The target was a nuclear transport factor 2 family protein from Thalassotalea.

Target sequence: MTEKVLLNIDINGHDLTSNGALKELILGHFQHHKKQLHEFMSRVCQLYDLRALVATDSLAISEVKMEQDKGEITVDYTWSTHYGCDGYSREKTMHERWPFKIKENNIIFEMHMPELHVHHEL

Starting minibinder: SVRDLLRSKLRLAERGEFEYESGLRELERAMRERGASEREMRKYYYLFNKIFYYYNDLKEQANQ

Predicted structure:
Amino acid sequence: MTEKVLLNIDINGHDLTSNGALKELILGHFQHHKKQLHEFMSRVCQLYDLRALVATDSLAISEVKMEQDKGEITVDYTWSTHYGCDGYSREKTMHERWPFKIKENNIIFEMHMPELHVHHEL
Amino acid sequence: SVRDLLRSKLRLAERGEFEYESGLRELERAMRERGASEREMRKYYYLFNKIFYYYNDLKEQANQ
Repeated sequence: MTEKVLLNIDINGHDLTSNGALKELILGHFQHHKKQLHEFMSRVCQLYDLRALVATDSLAISEVKMEQDKGEITVDYTWSTHYGCDGYSREKTMHERWPFKIKENNIIFEMHMPELHVHHEL
Repeated sequence: SVRDLLRSKLRLAERGEFEYESGLRELERAMRERGASEREMRKYYYLFNKIFYYYNDLKEQANQ
């Protein structure tokens, strides 16, 4: 099984046709899954810089597009690097599209994790 | 070793004593002394940052 992040959001009582309401629902649910999302974003960012550290609570949704049974969100988040010798830091902003499906009263995000080959010896 | 350093940082995080920048400098020195490959460095940076996220989570829980 390929390693992935699966997020299921119950649409109980929410209006699927309002992009504003959908954005609020998704963002609220993301607050309950910060750990998983931070791990995903961290692995993505390390493809760009080995030292990348995702800024806590930087994840924002700028746009939601929805079709009949699927859609995508556009997210922004930041990461930083530190140069250990001088304590200097730099910040970068990511702009990504995360697709989702709508099935059986759930919004489903399925995002593939970049590979890290982490050992269990810690 | 780098693994010993990471375990030490995890214990500090559990006691609320994690310092990111100084810890990062220690990690980079240890990796340099070991001659760590890029793959090894990616793993060690990831684990170090995971300890920092864990530390932040513990602090957030303590404030609730």

All structures and binding outcomes here were computed predictions, not laboratory measurements.

## Trial 1: Arg7 and Asn49

The first trial changed the binder's arginine 7 to phenylalanine and asparagine 49 to aspartate. Arg7, in helix 1, only grazed target Glu121. Asn49, in helix 3, hydrogen-bonded to the target's Ala52 backbone and rested against its Leu53.

The pair was expected to hurt badly, so the starting design remained the parent, the best design so far. No reliable binding pose emerged, perhaps because aspartate cannot donate a hydrogen bond as asparagine can.

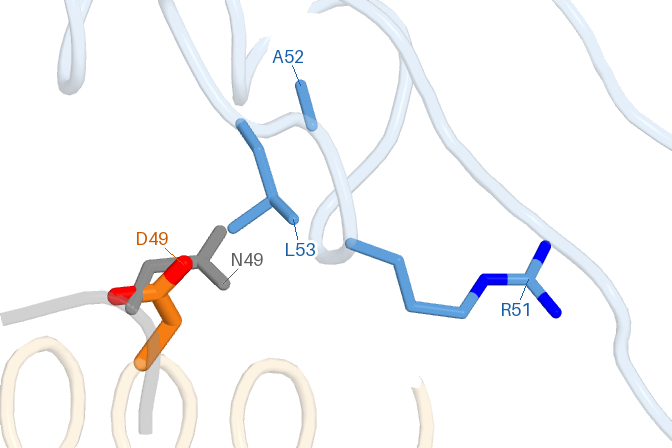
Asparagine 49 to aspartate near target Arg51, Ala52 and Leu53, with the old side chain gray, the new one orange and target residues blue. Each close-up shows one of several predicted models, with close polar atoms joined by dashes; some don't hold up in repeat predictions, and the text doesn't count them.

## Trial 2: Arg42

This mutation took arginine 42 to alanine in helix 3. The arginine had lain against target Leu50 and Leu116, with a backbone hydrogen bond to Gln46.

The variant was superior by the score and became the parent. Ala42 kept the backbone bond without the packing. Binder Tyr46 traded target Leu116 and Val118 for Ser42, and binder Leu24 left target His82. Removing bulk may have let the helix settle differently.

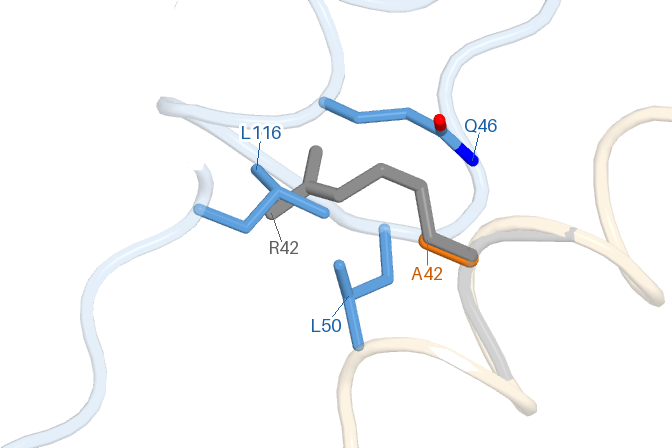
Arginine 42 to alanine near target Gln46, Leu50 and Leu116, with the old binder overlaid on the new pose.

## Trial 3: Glu38 and Ala42

Helix 3 received two mutations, glutamate 38 to tyrosine and alanine 42 to serine. Glu38 had touched target Val118, while Ala42 held the backbone bond to target Gln46.

The result was inferior by the score and was dropped. Tyr38 reached target Leu50 and hydrogen-bonded to His119, but the serine made only glancing contacts. Losing the Gln46 bond may have outweighed those gains.

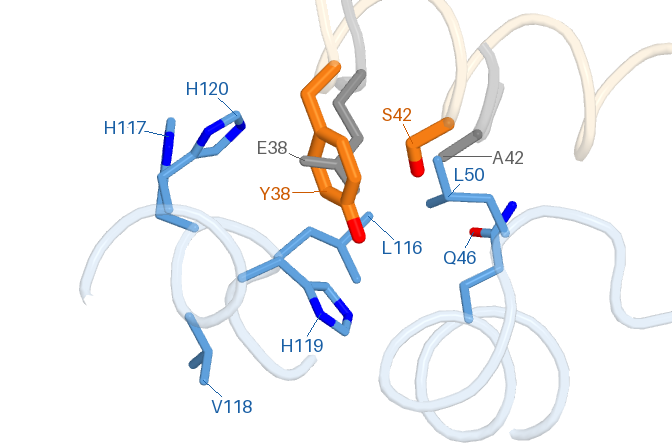
Alanine 42 to serine and glutamate 38 to tyrosine near target Gln46, Leu50, Leu116 and His119.

## Trial 4: Arg25 and Tyr53

Next came arginine 25 to lysine in helix 2 and tyrosine 53 to asparagine in helix 3. Arg25 had rested on target Gly84, while Tyr53 met target Leu53 and hydrogen-bonded to the Val54 backbone.

These mutations were expected to hurt greatly and were not kept. The binder could not be placed with confidence. Losing the large ring seemed a likelier cause than exchanging two positive residues, though neither change was isolated.

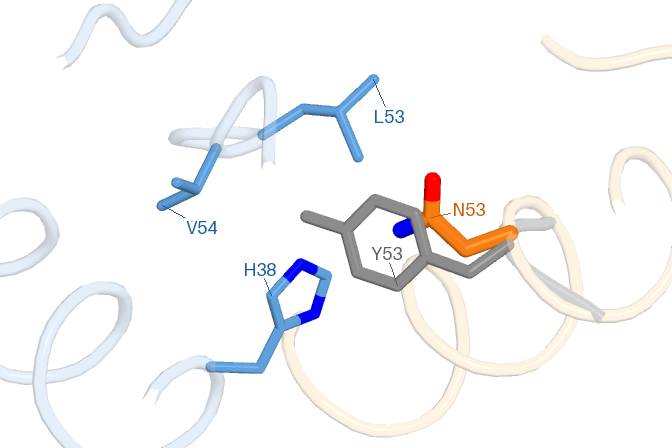
Tyrosine 53 to asparagine, overlaid on the parent's pose near target His38, Leu53 and Val54.

## Trial 5: Tyr46 and Phe52

Two helix 3 aromatics changed, tyrosine 46 to serine and phenylalanine 52 to tyrosine. Tyr46 had packed against target Glu39 and Ser42, and Phe52 against target Leu53.

By the score this variant was far inferior, and the parent stayed. There was no dependable pose. Serine may have covered too little surface, or the added hydroxyl may have suited the greasy leucine poorly.

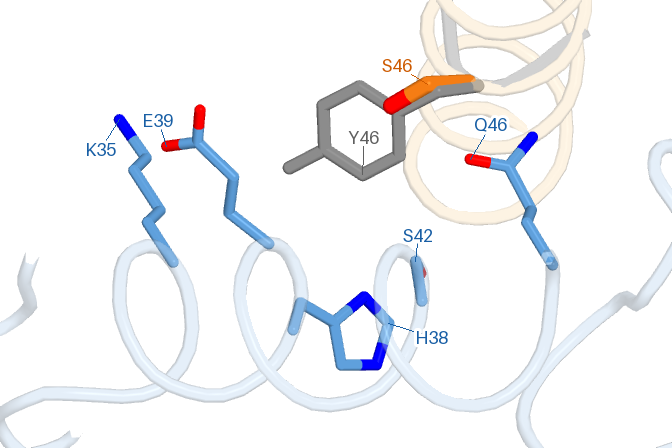
Tyrosine 46 to serine, overlaid on the parent's pose near target Glu39, Ser42 and Gln46.

## Trial 6: Glu28 and Glu38

This trial paired glutamate 28 to aspartate with glutamate 38 to arginine. From helix 2, Glu28 had touched target Cys85 and hydrogen-bonded to its backbone. Glu38 had leaned on target Val118.

The combination was expected to help and was carried forward. Arg38 lay against target Leu50, while Asp28 only brushed target Arg51. Arginine's long hydrocarbon stem plausibly suited the leucine, but either mutation could have supplied the gain.

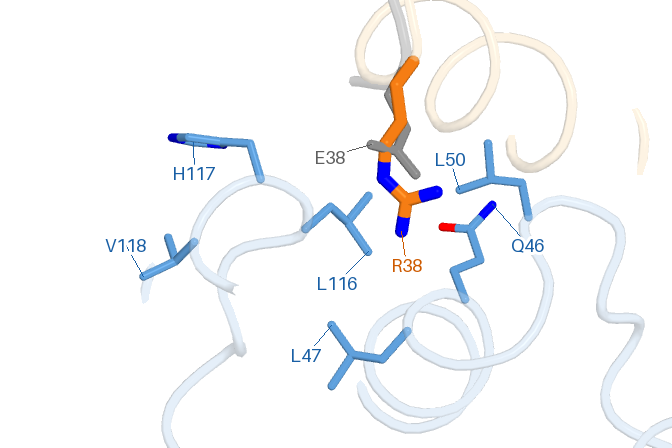
Glutamate 38 to arginine near target Leu50, Leu116 and Val118.

## Trial 7: Tyr46

A lone mutation, tyrosine 46 to arginine, replaced the ring lying on target Glu39 and Ser42.

It was expected to hurt severely and was discarded. No convincing pose formed, although arginine could in principle pair with that glutamate. Together with the serine trial, this suggested a need for an aromatic ring.

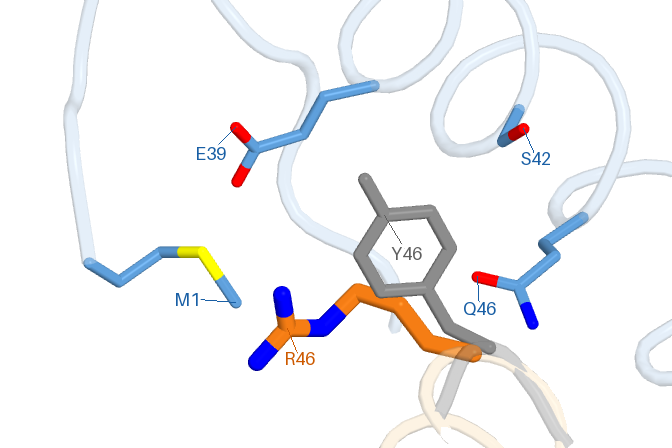
Tyrosine 46 to arginine, overlaid on the parent's pose near target Glu39, Ser42 and Gln46.

## Trial 8: Tyr53

Changing tyrosine 53 to glutamine removed the ring that met the target's Leu53 and bonded to its Val54 backbone.

Glutamine proved inferior by the score, so tyrosine stayed. The new residue still touched target Leu53 and hydrogen-bonded to Thr56. Binder Glu21 and Tyr46 gained contacts, but Asn49 lost its bond to target Ala52, and Phe52 left target Leu53. Those indirect losses may explain the decline.

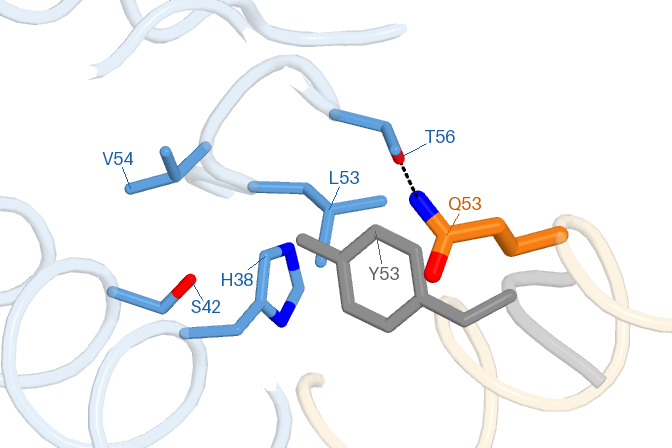
Tyrosine 53 to glutamine near target Leu53, Val54 and Thr56.

## Trial 9: Arg38 and Tyr45

The mutations were arginine 38 to glutamate and tyrosine 45 to glutamine. Both helix 3 residues had contacted target Leu50, and Tyr45 also lay along target Arg51.

Far inferior by the score, this variant was set aside. The binder adopted a different pose in which neither new residue held a steady contact. Stripping two partners from Leu50 at once may have released that target loop.

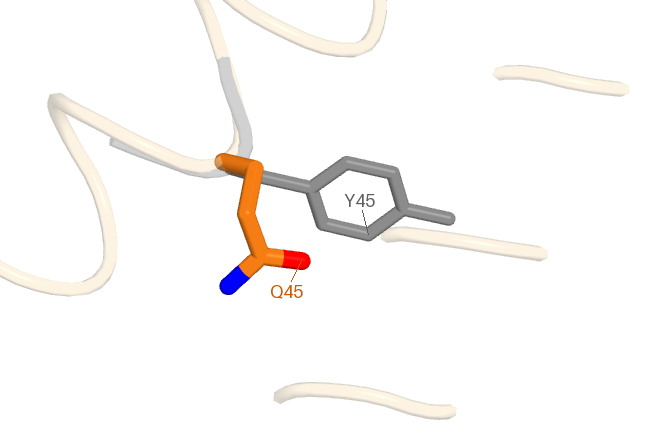
Tyrosine 45 to glutamine, with the old binder overlaid on the new pose and no target residue close enough to draw.

## Trial 10: Tyr53 and Asp57

Farther along helix 3 came tyrosine 53 to phenylalanine and aspartate 57 to glutamate. Tyr53 had engaged target Leu53 and the Val54 backbone, whereas Asp57 had no stable partner.

Together they were expected to help, and both entered the parent. Phe53 nestled against Lys34, Lys35 and His38 on a target helix, and Glu57 just reached Lys34. Dropping the hydroxyl may have freed the ring to pack there, although the longer acid could also have contributed.

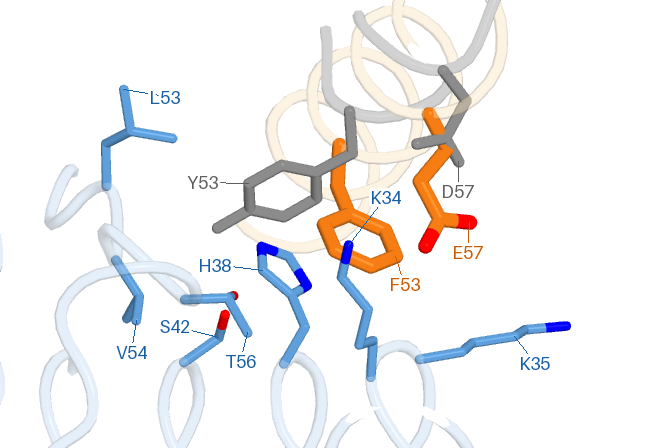
Tyrosine 53 to phenylalanine and aspartate 57 to glutamate near target Lys34, Lys35, His38 and Leu53.

## Trial 11: Phe48

Phenylalanine 48 to leucine altered a helix 3 residue with no lasting target contact.

The variant was about level by the score, and the parent was retained. Leucine made no steady contact either, which probably explained the indifference.

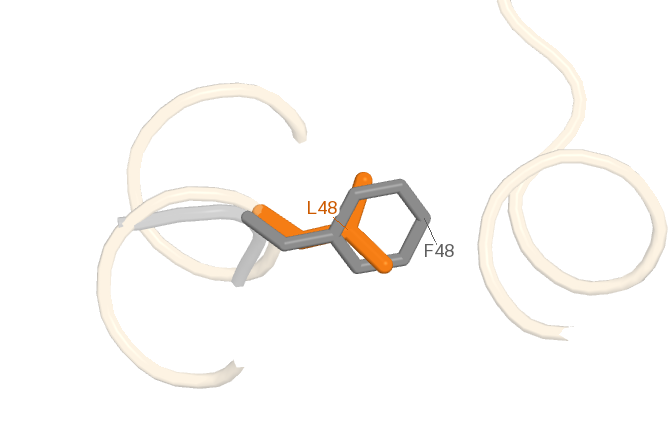
Phenylalanine 48 to leucine, with no target residue close enough to draw.

## Trial 12: Asp28 and Phe52

Here aspartate 28 to glutamine accompanied phenylalanine 52 to leucine. In this parent, Asp28 formed a salt bridge with target Arg51, and Phe52 sat on target Leu53.

The pair was expected to hurt considerably and went no further. With no trustworthy pose, the cause remained open: the missing charge, the smaller hydrophobic side chain, or both.

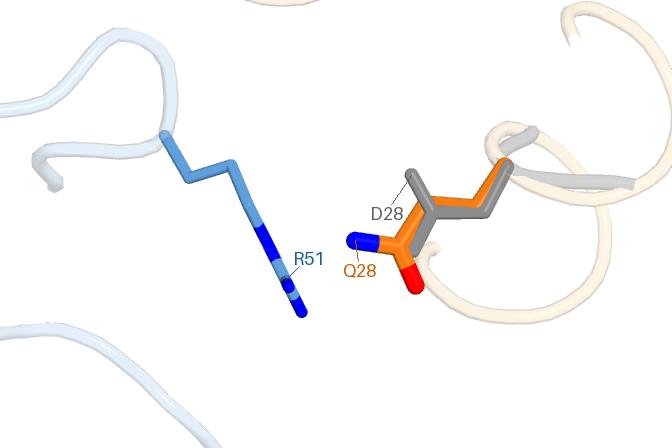
Aspartate 28 to glutamine, overlaid on the parent's pose near target Arg51.

## Trial 13: Arg38 and Phe52

Arginine 38 to alanine and phenylalanine 52 to methionine changed residues that covered target Leu50 and Leu53, respectively.

The design was much inferior by the score, leaving the parent in place. Its pose was uncertain. Alanine may have been too short, and flexible methionine a poor substitute for a flat ring.

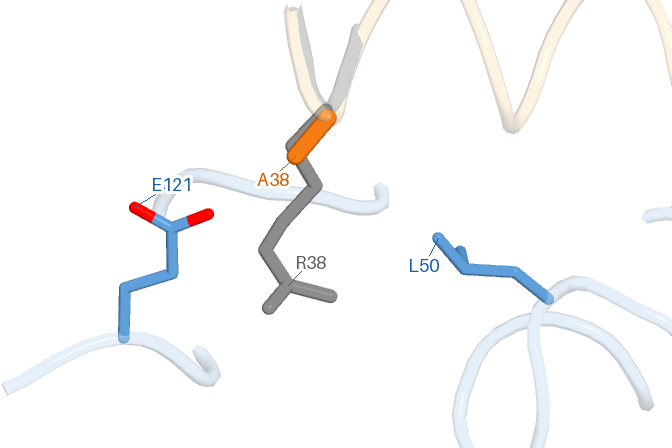
Arginine 38 to alanine, overlaid on the parent's pose near target Leu50 and Glu121.

## Trial 14: Leu24 and Arg38

This trial combined leucine 24 to glutamate with arginine 38 to valine. Leu24, in helix 2, had skimmed target Arg51 and His82, and Arg38 had rested on target Leu50.

The mutations were expected to hurt substantially, and neither was kept. The binder took another pose, with no persistent contact from either position. Valine may have lacked reach, or a charge at position 24 may have disturbed the binder's own helix packing.

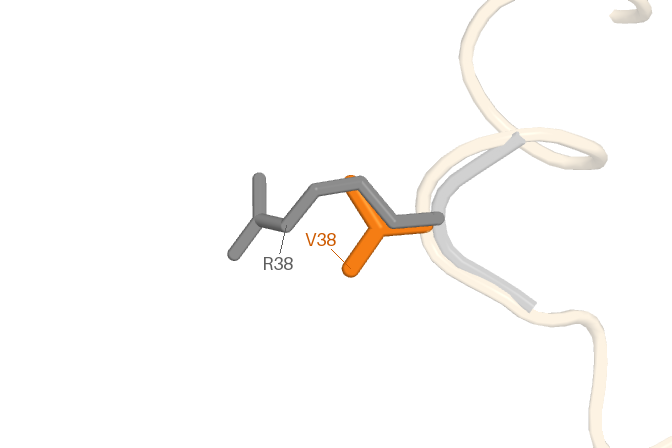
Arginine 38 to valine, with the old binder overlaid on the new pose and no target residue close enough to draw.

## Trial 15: Asn49

Asparagine 49 to aspartate returned, this time alone. Asn49 still bonded to the target's Ala52 backbone and touched its Leu53.

The variant was far inferior by the score and was dropped. Again there was no reliable pose. Because the two side chains are nearly identical in shape, the likely problem was replacing a hydrogen bond donor with a negative charge beside the target's backbone.

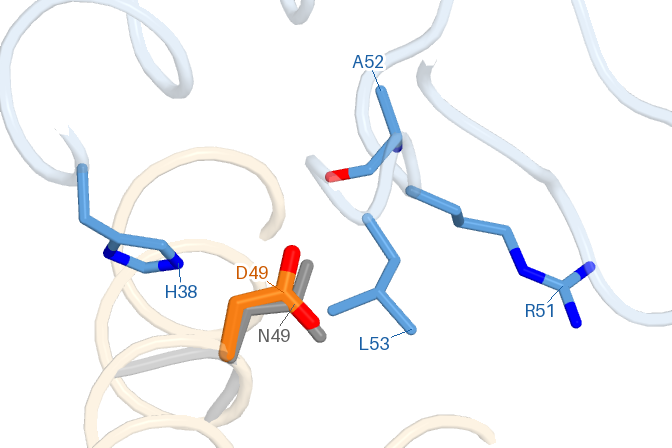
Asparagine 49 to aspartate, overlaid on the parent's pose near target Arg51, Ala52 and Leu53.

## Trial 16: Lys43 and Tyr46

Lysine 43 to glutamate and tyrosine 46 to phenylalanine both fell in helix 3. Lys43 had no steady target contact. Tyr46 had pressed against target Glu39, Ser42, Arg43 and Gln46, hydrogen-bonding to the Glu39 backbone.

The pair was superior by the score and was adopted. Glu43 formed a salt bridge with target Arg43, and Phe46 preserved most of the ring's packing. Binder Phe53 gained target Thr56, while Asp28 lost its bridge to target Arg51. The new charge pair may have helped and the hydroxyl seemed dispensable, though their effects were not separated.

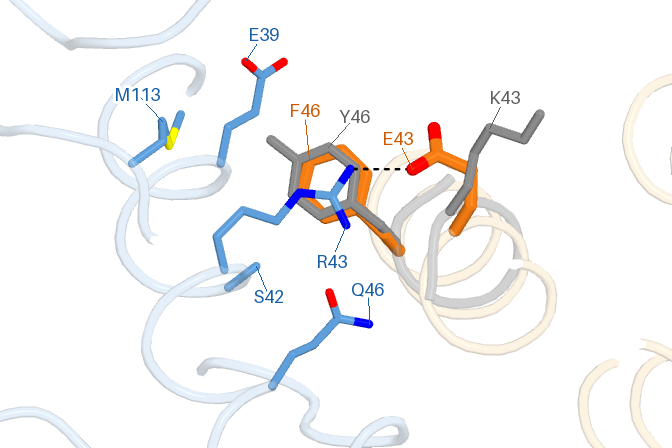
Tyrosine 46 to phenylalanine and lysine 43 to glutamate near target Glu39, Ser42, Arg43 and Gln46.

## What the predictions favored

Trial 16 gave the best design, far superior to the start by the score and with a confidently predicted interface. It carried the new residues Asp28, Arg38, Ala42, Glu43, Phe46, Phe53 and Glu57.

Final sequence: SVRDLLRSKLRLAERGEFEYESGLRELDRAMRERGASRREMAEYYFLFNKIFFYYNELKEQANQ

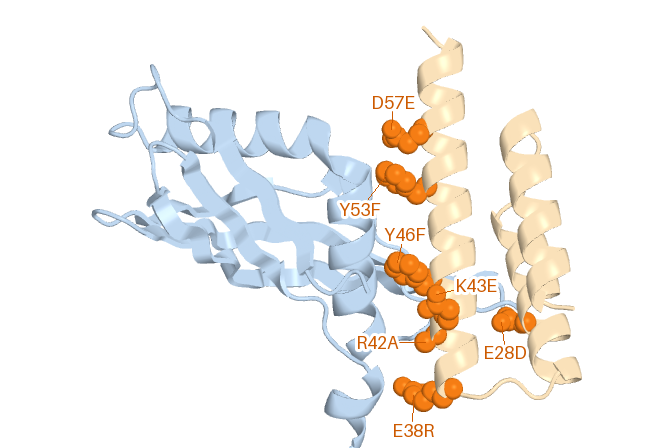
The final complex, with the target pale blue, the binder pale orange and side chains that differ from the start as orange spheres.

Helix 3 carried most of the modelled interface, supported by helix 2's Tyr20 and Glu21 at target His82. Along the target loop from Leu50 to Leu53, the predictions favored a long arginine at binder position 38, aromatic rings at 45 and 52, and a neutral amide at 49. Of these, only Asn49 was tested alone.

Against the target helix, they favored a small alanine at binder position 42 and aromatic rings at 46 and 53, both phenylalanine in the best design. Complementary charges lined this surface: binder Glu43 met target Arg43, binder Lys50 met target Glu39, and binder Glu57 and Glu60 met target Lys34.

The clearest things to avoid for predicted binding were aspartate at binder position 49 and nonaromatic polar residues at 46 or 53. Replacing Arg38, Tyr45 or Phe52 also looked risky, although a second mutation accompanied every such change.